The target is a bacterial mRNA interferase toxin of the RelE/StbE family, part of a type II toxin-antitoxin system.

Target sequence: MQIIYSPKFEREYKRLPVKIKQLAEKKEKLFRVNPFDPKLKTHKLSGRLREFWAFSVDYQHRIVFEFATKNLVYFHAVGTHDVYK

The binder is an antibody Fv, starting as: VH: EVQLQESGPSLVKPSQTLSLTCSVTGDSITSNDWSWIRKFPGNKLEYMGYIEISGNAKYHPSLKSRISITRDTSKNQHYLQLSSVTTEDTATYYCANDKLDYWGEGTLVTVSA VL: DIVLTQSPATLSVTPGDSVSLSCRASQSVYQMLHWYQQKSHESPRLLIKYADTRMSGIPSRFSGSGSGTDFTLSINSVETEDFGMYFCQQSYENIDTFGGGTKLEIK

Computed backbone of the complex, before any changes:
């Protein structure tokens, strides 16, 4: 599985606390094996984000992503609840 | 808008190789994965395989020994080859994008002596 | 291989009836389940992606529900243009599979 990171995602990732970056890396490894691993709590988004999905990094942080092809995923944003705006 | 069109022979003899072309307009074939699907008499659909952006192909396990999916990026085309055909390979063959929301019109291929 | 079982095989209805089509997967496909309509002499048309997300241009009388192994396509107040074949398809594995289809026909 190939993951492409948007410029927005990269800026938001750089601003994360080191502890959250480490969790995000662990969750990304799970995601590469199975995007629907129960630990990820993957869910579809609604409204204007209906083409997008999110999974949990921890109880506060989410990654917003999109399935582009069978082996290609775009990571669009990472952050707290405001990542959905 | 993405458009796909299948082309190739409509009649193939048993033991020969079935060869089809999918011509893509409105998108570059290097920007997506592309699929081949067939529909048998009786309305059964089979996903045959796909070619990745990388140029690597993946195939249905039952076809793996007889199928080849390739592309020519300069012509914006991808190709299906199915060797050693039998009458059981008679079907309408479709090409589509990865998400299966854009399909070609389909082409009926009959395998008969 | 993930097997998709559609039921019923045929639905005979009068325009204006509401119907539900079932698709059951042999193992969880989560929300990676999609619904297609195919009319005679046409290519398949994607109606619903990811179990419940209606494609642009699809009438609101079509809706999808379910996750995991059990999925439903609902059509409220069937119209004459709705008659044809309906297929479910999973994209959880790299090699997709399709259900056997449900034929929606006029009574």
């Amino acid at each position: 599985m190939q993951i492409i990171y948007s410029p927005k995602f990269e800026r938001e990732y750089k601003r994360l606390p080191v502890k959250i970056k480490q969790l995000a890396e662990k969750k990304e490894k799970l995601f590469r094996v199975n995007p629907f691993d129960p630990k990820l709590k993957t869910h579809k988004l609604s409204g204007r984000l209906r083409e997008f999905w999110a999974f949990s990094v921890d109880y506060q942080h989410r990654i917003v992503f999109e399935f582009a092809t069978k082996n290609l995923v775009y990571f669009h944003a990472v952050g707290t609840h405001d990542v959905y705006k | 808008e993405v458009q796909l069109q299948e082309s190739g022979p409509s009649l193939v003899k048993p033991s020969q190789t079935l060869s089809l072309t999918c011509s893509v307009t409105g998108d570059s074939i290097t920007s997506n994965d592309w699929s081949w699907i067939r529909k048998f008499p009786g309305n059964k659909l089979e996903y045959m395989g796909y070619i990745e952006i990388s140029g690597n192909a993946k195939y249905h396990p039952s076809l793996k020994s007889r199928i080849s999916i390739t592309r020519d990026t300069s012509k914006n085309q991808h190709y299906l080859q199915l060797s050693s055909v039998t009458t059981e390979d008679t079907a309408t063959y479709y090409c589509a994008n990865d998400k299966l929301d854009y399909w070609g019109e389909g082409t009926l291929v009959t395998v008969s002596a | 291989d993930i097997v998709l079982t559609q039921s019923p095989a045929t639905l005979s209805v009068t325009p204006g009836d509401s119907v539900s089509l079932s698709c059951r997967a042999s193992q969880s496909v989560y929300q990676m389940l999609h619904w297609y309509q195919q009319k005679s002499h046409e290519s398949p048309r994607l109606l619903i992606k990811y179990a419940d997300t209606r494609m642009s241009g699809i009438p609101s009388r079509f809706s999808g529900s379910g996750s995991g192994t059990d999925f439903t396509l609902s059509i409220n107040s069937v119209e004459t243009e709705d008659f044809g074949m309906y297929f479910c398809q999973q994209s959880y594995e790299n090699i997709d599979t399709f259900g056997g289809g449900t034929k929606l026909e006029i009574k």

The site spans strands and loops, with an aromatic patch (F36, W53, F67), a charged cluster (K44, R50, E51) and a stretch from A68 to L72. The light chain covers most of the patch and cluster, while the heavy chain lies along the stretch. Numbering is sequential along each chain, and residues without a chain label belong to the toxin. All structures and binding effects here are computed, and only experiments could confirm them.

Q: A variant swaps light-chain T to D at position 53 and E to T at position 93. The original threonine hydrogen bonds to K44, and the glutamate has no steady contact. How does it compare with the start?

A: It ranks higher, and both swaps carry forward. Light-chain D53 forms salt bridges with K44 and R50, while light-chain T93 grazes K70. Pairing with the basic residues probably outweighs repulsion from nearby E51, though neither swap is tested alone.

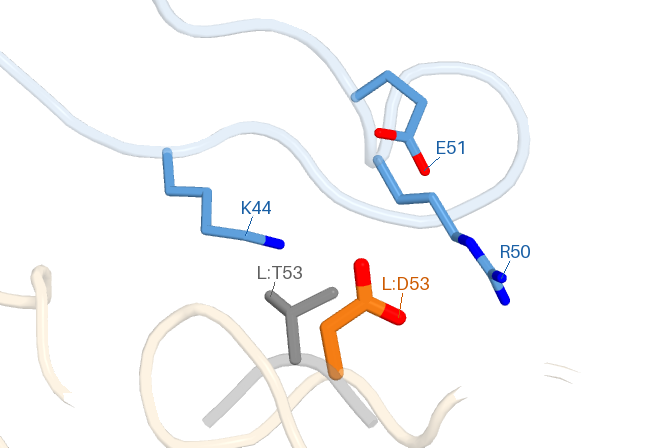
Light-chain T (gray) to D (orange) at position 53, with toxin K44, R50 and E51 in blue. The close-ups each come from a single predicted structure, whose polar contacts are dashed; the text follows the consensus of the predictions, so the two can differ.

Q: Light-chain Y50 rests against K44 and W53, light-chain Q31 brushes both, and light-chain T93 grazes K70. What comes of swapping Q to E at position 31, Y to I at position 50 and T to D at position 93?

A: The variant ranks far below the best design so far, with no reliable binding geometry. Losing the ring against W53 may matter, as may the added negative charges.

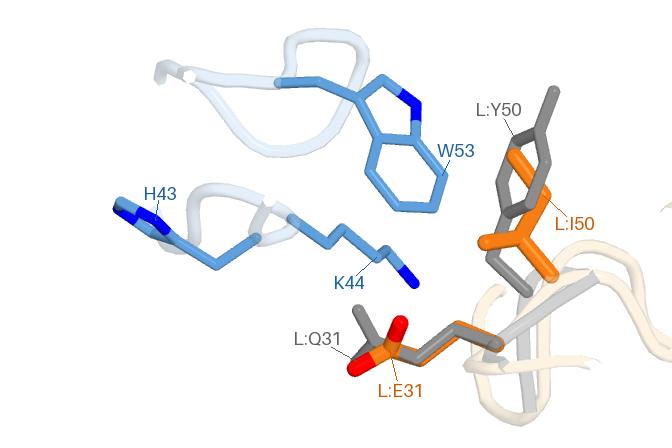
Light-chain Y to I at position 50 and Q to E at position 31, with toxin H43, K44 and W53.

Q: Heavy-chain E52 hydrogen bonds to N71, and heavy-chain K99 to the backbone of F67 and A68. What if they change, E to D at position 52 and K to H at position 99?

A: Predicted binding is much weaker, and the antibody cannot be placed with confidence. Both replacements are shorter, so either might fall short of its partner.

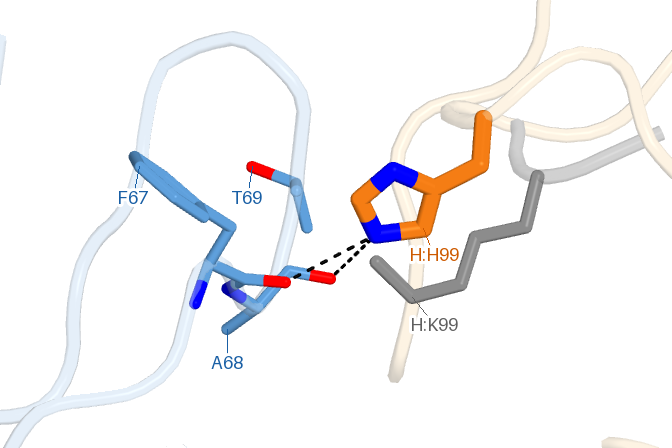
Heavy-chain K to H at position 99, with toxin F67, A68 and T69.

Q: Consider heavy-chain D to E at position 98 with light-chain D to R at position 53. The former aspartate lies against T69, and the latter pairs with K44 and R50. How does this variant fare?

A: It ranks much lower and yields no dependable complex. Arginine puts positive charge beside basic residues, a plausible penalty, although the longer glutamate could also fit poorly near T69.

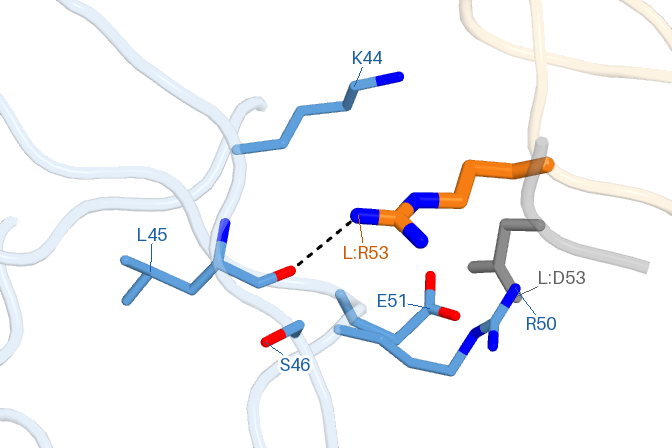
Light-chain D to R at position 53, with toxin K44, R50 and E51.

Q: Light-chain Y50 lies against K44 and W53, and the backbone of light-chain N94 hydrogen bonds to K70. What follows from Y to F at position 50 and N to W at position 94?

A: Predicted binding weakens sharply. The phenylalanine keeps W53 but loses K44, and the tryptophan only skims K70, though heavy-chain D33 gains a hydrogen bond to T69. The tyrosine hydroxyl may help engage K44, or the bulky tryptophan may displace its own loop.

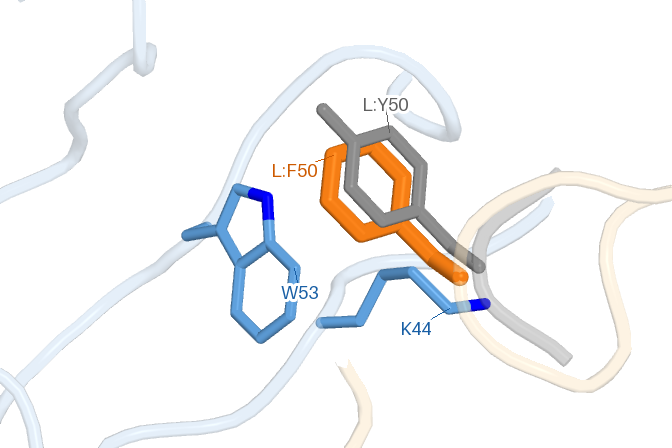
Light-chain Y to F at position 50, with toxin K44 and W53.

Q: A variant has heavy-chain N to H at position 32 and E to S at position 52. The asparagine brushes T69, and the glutamate hydrogen bonds to N71. Where does it rank?

A: Much lower. Neither new residue holds a steady contact, and light-chain N94 loses its backbone bond to K70, although heavy-chain Y50 now bonds to N71. Serine is probably too short to stand in for glutamate, but the histidine may share responsibility.

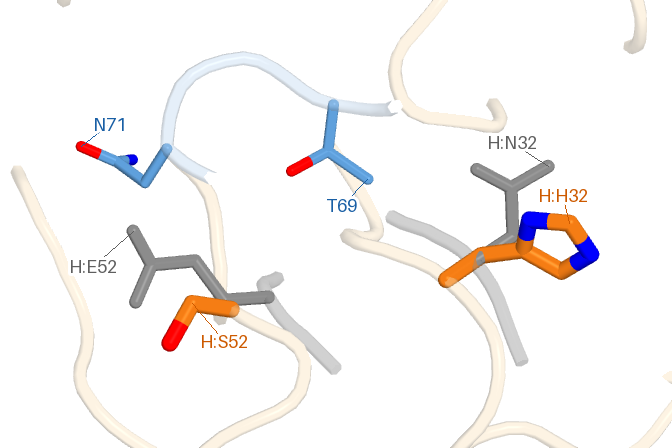
Heavy-chain E to S at position 52 and N to H at position 32, with toxin T69 and N71.

Q: Take light-chain Q to F at position 31, M to L at position 32 and D to Y at position 53. The glutamine grazes K44 and W53, the methionine nestles against F36, W53 and F67, and the aspartate pairs with K44 and R50. What happens?

A: The variant ranks far lower, with no trustworthy placement. Tyrosine cannot form the salt bridges, and branched leucine may fit the aromatic patch less well than flexible methionine. The individual effects remain unresolved.

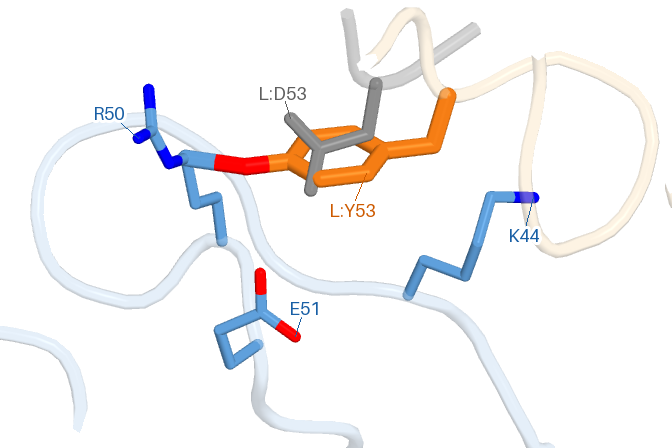
Light-chain D to Y at position 53, with toxin K44, R50 and E51.

Q: Light-chain A51 has no steady contact, while light-chain Y92 leans on F36. What is the effect of A to V at position 51 and Y to F at position 92?

A: Predicted binding is stronger, making this the best design so far. The phenylalanine stays on F36, and the valine remains out of steady contact. Light-chain Y30 gains a hydrogen bond to N34, and light-chain D53 settles against K44. The hydroxyl appears dispensable, and the swaps may subtly reseat the loops, but their own contacts do not explain the gain.

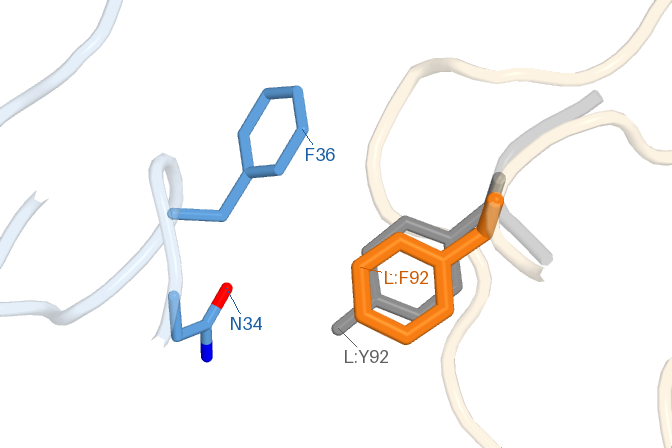
Light-chain Y to F at position 92, with toxin N34 and F36.

Q: What about heavy-chain D to A at position 33, where the aspartate touches T69, plus light-chain D to S at position 96, where the aspartate forms a salt bridge with K70?

A: This variant ranks lower. Alanine still meets T69, but serine hardly reaches K70. New heavy-chain hydrogen bonds form to K70 and N71, while heavy-chain K99 loses A68 and light-chain D53 loses K44. The missing salt bridges likely cost more than the new bonds return.

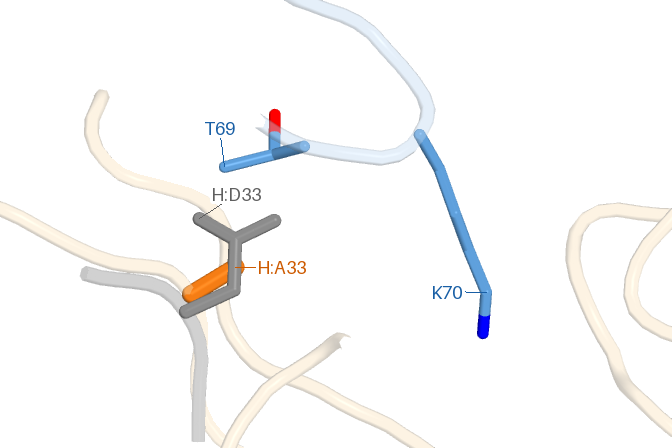
Heavy-chain D to A at position 33, with toxin T69 and K70.

Q: A variant combines heavy-chain I to L at position 53 and K to Y at position 58 with light-chain R to L at position 54. The isoleucine brushes T69 and L72, the lysine has no steady partner, and the arginine grazes R50. How does predicted binding respond?

A: It weakens. Heavy-chain L53 skims only L72, and the other new residues make no steady contact. Heavy-chain Y50 bonds to N71, and K44 trades light-chain D53 for light-chain D52 as its partner. That rearrangement may be unfavorable, but no clear cause emerges.

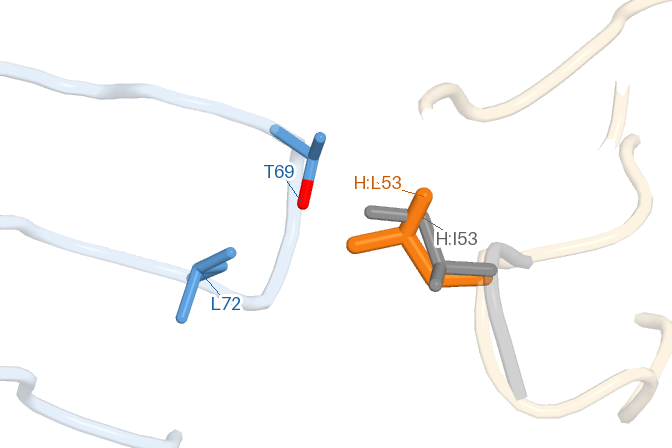
Heavy-chain I to L at position 53, with toxin T69 and L72.

Q: Light-chain Y50 touches K44 and W53, and light-chain D53 bridges K44 and R50 near E51. How do Y to E at position 50 and D to R at position 53 fare together?

A: The variant ranks lower. The glutamate touches W53 and bonds to K44 through its backbone, and light-chain D52 pairs with K44. The arginine forms a salt bridge with E51 and bonds to the R50 backbone, but sits near R50's positive charge. That repulsion and the lost ring plausibly outweigh the gains.

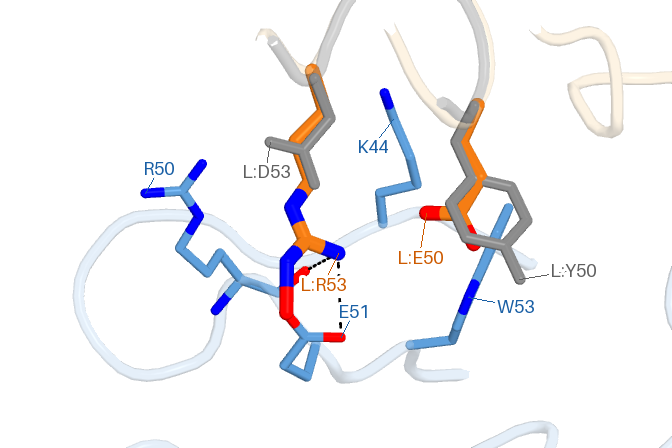
Light-chain D to R at position 53 and Y to E at position 50, with toxin K44, R50, E51 and W53.

Q: Heavy-chain D33 rests on T69, and heavy-chain Y50 on K70. What results from D to S at position 33 and Y to S at position 50?

A: Weaker predicted binding. Heavy-chain S33 keeps T69, but heavy-chain S50 loses touch with the toxin. Despite new contacts nearby, the heavy-chain K99 bond to A68 and the light-chain D53 bridge to K44 disappear. Removing the ring that supports K70 seems the likelier cause.

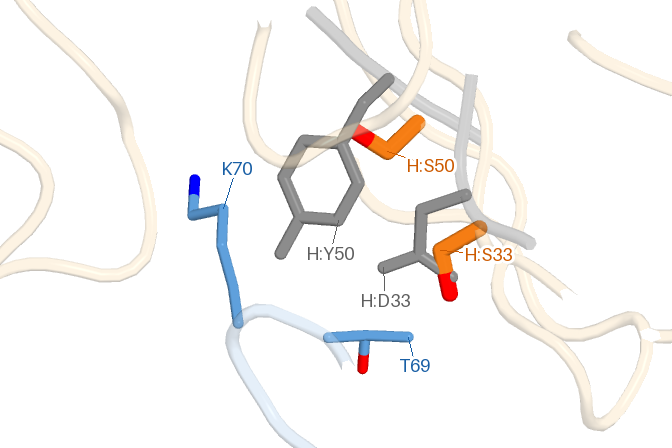
Heavy-chain D to S at position 33 and Y to S at position 50, with toxin T69 and K70.

Q: Light-chain Y30 lies on F36 and hydrogen bonds to N34, while light-chain R54 grazes R50. Where do Y to V at position 30 and R to H at position 54 leave the design?

A: It ranks much lower. Valine keeps F36 but lacks a hydroxyl for N34, and histidine finds no steady partner. Heavy-chain K99 also loses A68, and light-chain D53 loses K44, suggesting a shift across the interface.

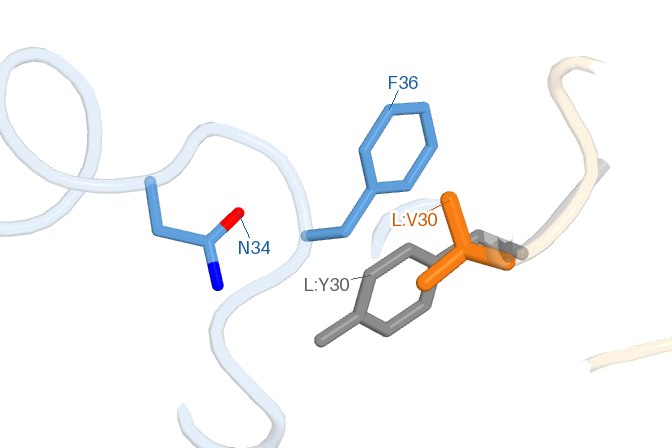
Light-chain Y to V at position 30, with toxin N34 and F36.

Q: Suppose heavy-chain D to N at position 98 joins light-chain Y to D at position 30 and D to E at position 96. The old residues contact, respectively, T69, both N34 and F36, and K70 through a salt bridge. What is the outcome?

A: Predicted binding is far weaker, and the complex is too uncertain to read contacts from. Aspartate is probably a poor neighbor for hydrophobic F36, and the longer glutamate may misalign with K70.

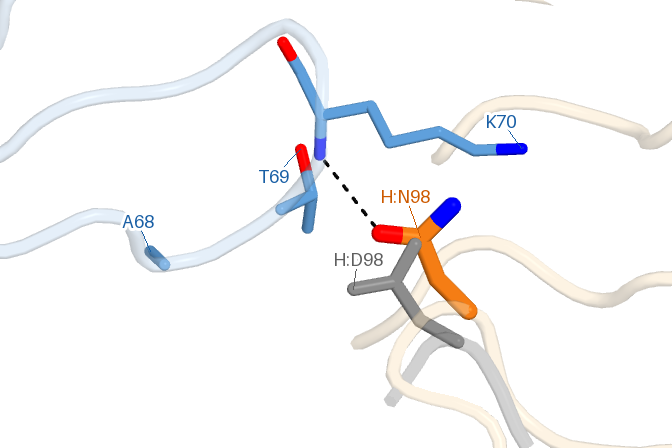
Heavy-chain D to N at position 98, with toxin A68, T69 and K70.

Q: Now heavy-chain D to N at position 98 accompanies light-chain D to E at position 53. The former aspartate touches T69, and the latter bridges K44 and R50. How does this pair rank?

A: Lower than the best design so far. The asparagine keeps T69 and bonds to the A68 backbone, which heavy-chain K99 releases. The glutamate pairs with K44 but misses R50 and remains near E51. Length may matter here as well as charge, though the swaps are not separated.

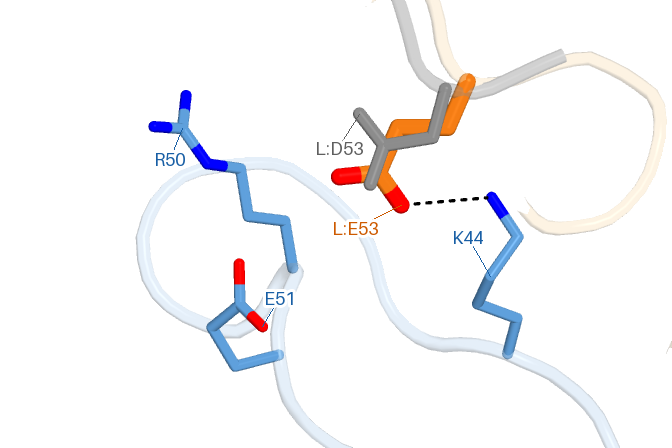
Light-chain D to E at position 53, with toxin K44, R50 and E51.

Q: A variant carries heavy-chain D to S at position 33, S to D at position 54 and K to Y at position 58. Of the old residues, only the aspartate has a steady contact, with T69. How does it do?

A: It ranks higher, and all three swaps are kept. The serine retains T69, the new aspartate has no steady contact, and the tyrosine lies against N71. Heavy-chain Y50 now hydrogen bonds to N71, and heavy-chain E52 to T69 and the N71 backbone. This network may explain the gain. The serine and tyrosine each appear in a lower-ranking variant too, so neither earns sole credit.

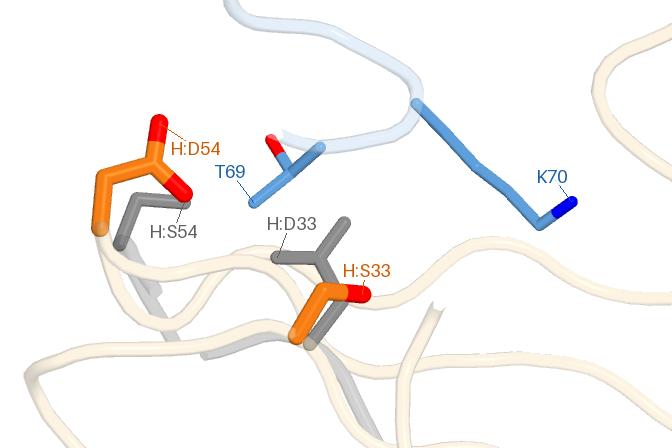
Heavy-chain D to S at position 33 and S to D at position 54, with toxin T69 and K70.

Q: Light-chain Q31 touches W53, and light-chain M32 meets F36, W53 and F67. What do Q to I at position 31 and M to I at position 32 bring?

A: Predicted binding is weaker. Light-chain I31 contacts K44 and W53, while light-chain I32 keeps F36 and W53 but loses F67. Methionine's longer, unbranched side chain probably spans the patch better.

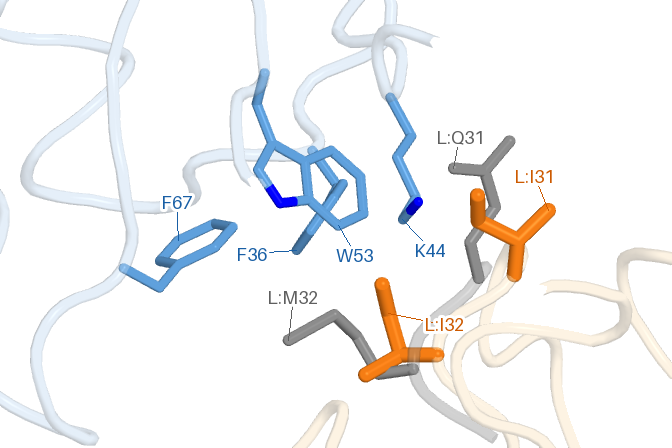
Light-chain M to I at position 32 and Q to I at position 31, with toxin F36, K44, W53 and F67.

The best design overall ranks far higher than the start. It carries heavy-chain S33, D54 and Y58 with light-chain V51, D53, F92 and T93.

Final sequence: VH: EVQLQESGPSLVKPSQTLSLTCSVTGDSITSNSWSWIRKFPGNKLEYMGYIEIDGNAYYHPSLKSRISITRDTSKNQHYLQLSSVTTEDTATYYCANDKLDYWGEGTLVTVSA VL: DIVLTQSPATLSVTPGDSVSLSCRASQSVYQMLHWYQQKSHESPRLLIKYVDDRMSGIPSRFSGSGSGTDFTLSINSVETEDFGMYFCQQSFTNIDTFGGGTKLEIK

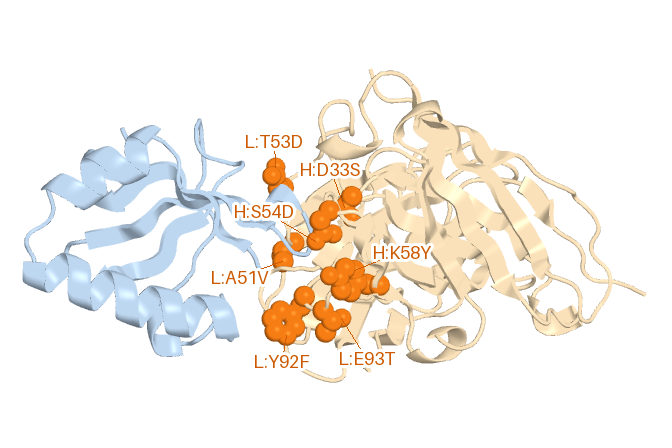
The final complex, with the toxin pale blue, the antibody pale orange and the changed side chains as orange spheres.

The predictions favor a binder that matches each part of the site, although every lesson comes from swaps made in combination. On the aromatic patch, they favor the rings of light-chain Y30 and F92 against F36, light-chain Y50 against W53 and K44, and flexible light-chain M32 reaching to F67. At the charged cluster, they favor a short acid, light-chain D53, bridging K44 and R50, with light-chain K49 pairing with E51.

Along the remaining stretch, the preferred design holds K70 between heavy-chain Y47 and Y50 and the acid of light-chain D96. Long polar side chains supply hydrogen bonds, heavy-chain K99 to the F67 and A68 backbone and heavy-chain E52 to T69 and N71, while heavy-chain Y58 adds a ring against N71. The predictions disfavor variants that remove the contacting rings, shorten those long side chains, put a branched residue at light-chain position 32, or replace the aspartates at light-chain positions 53 and 96.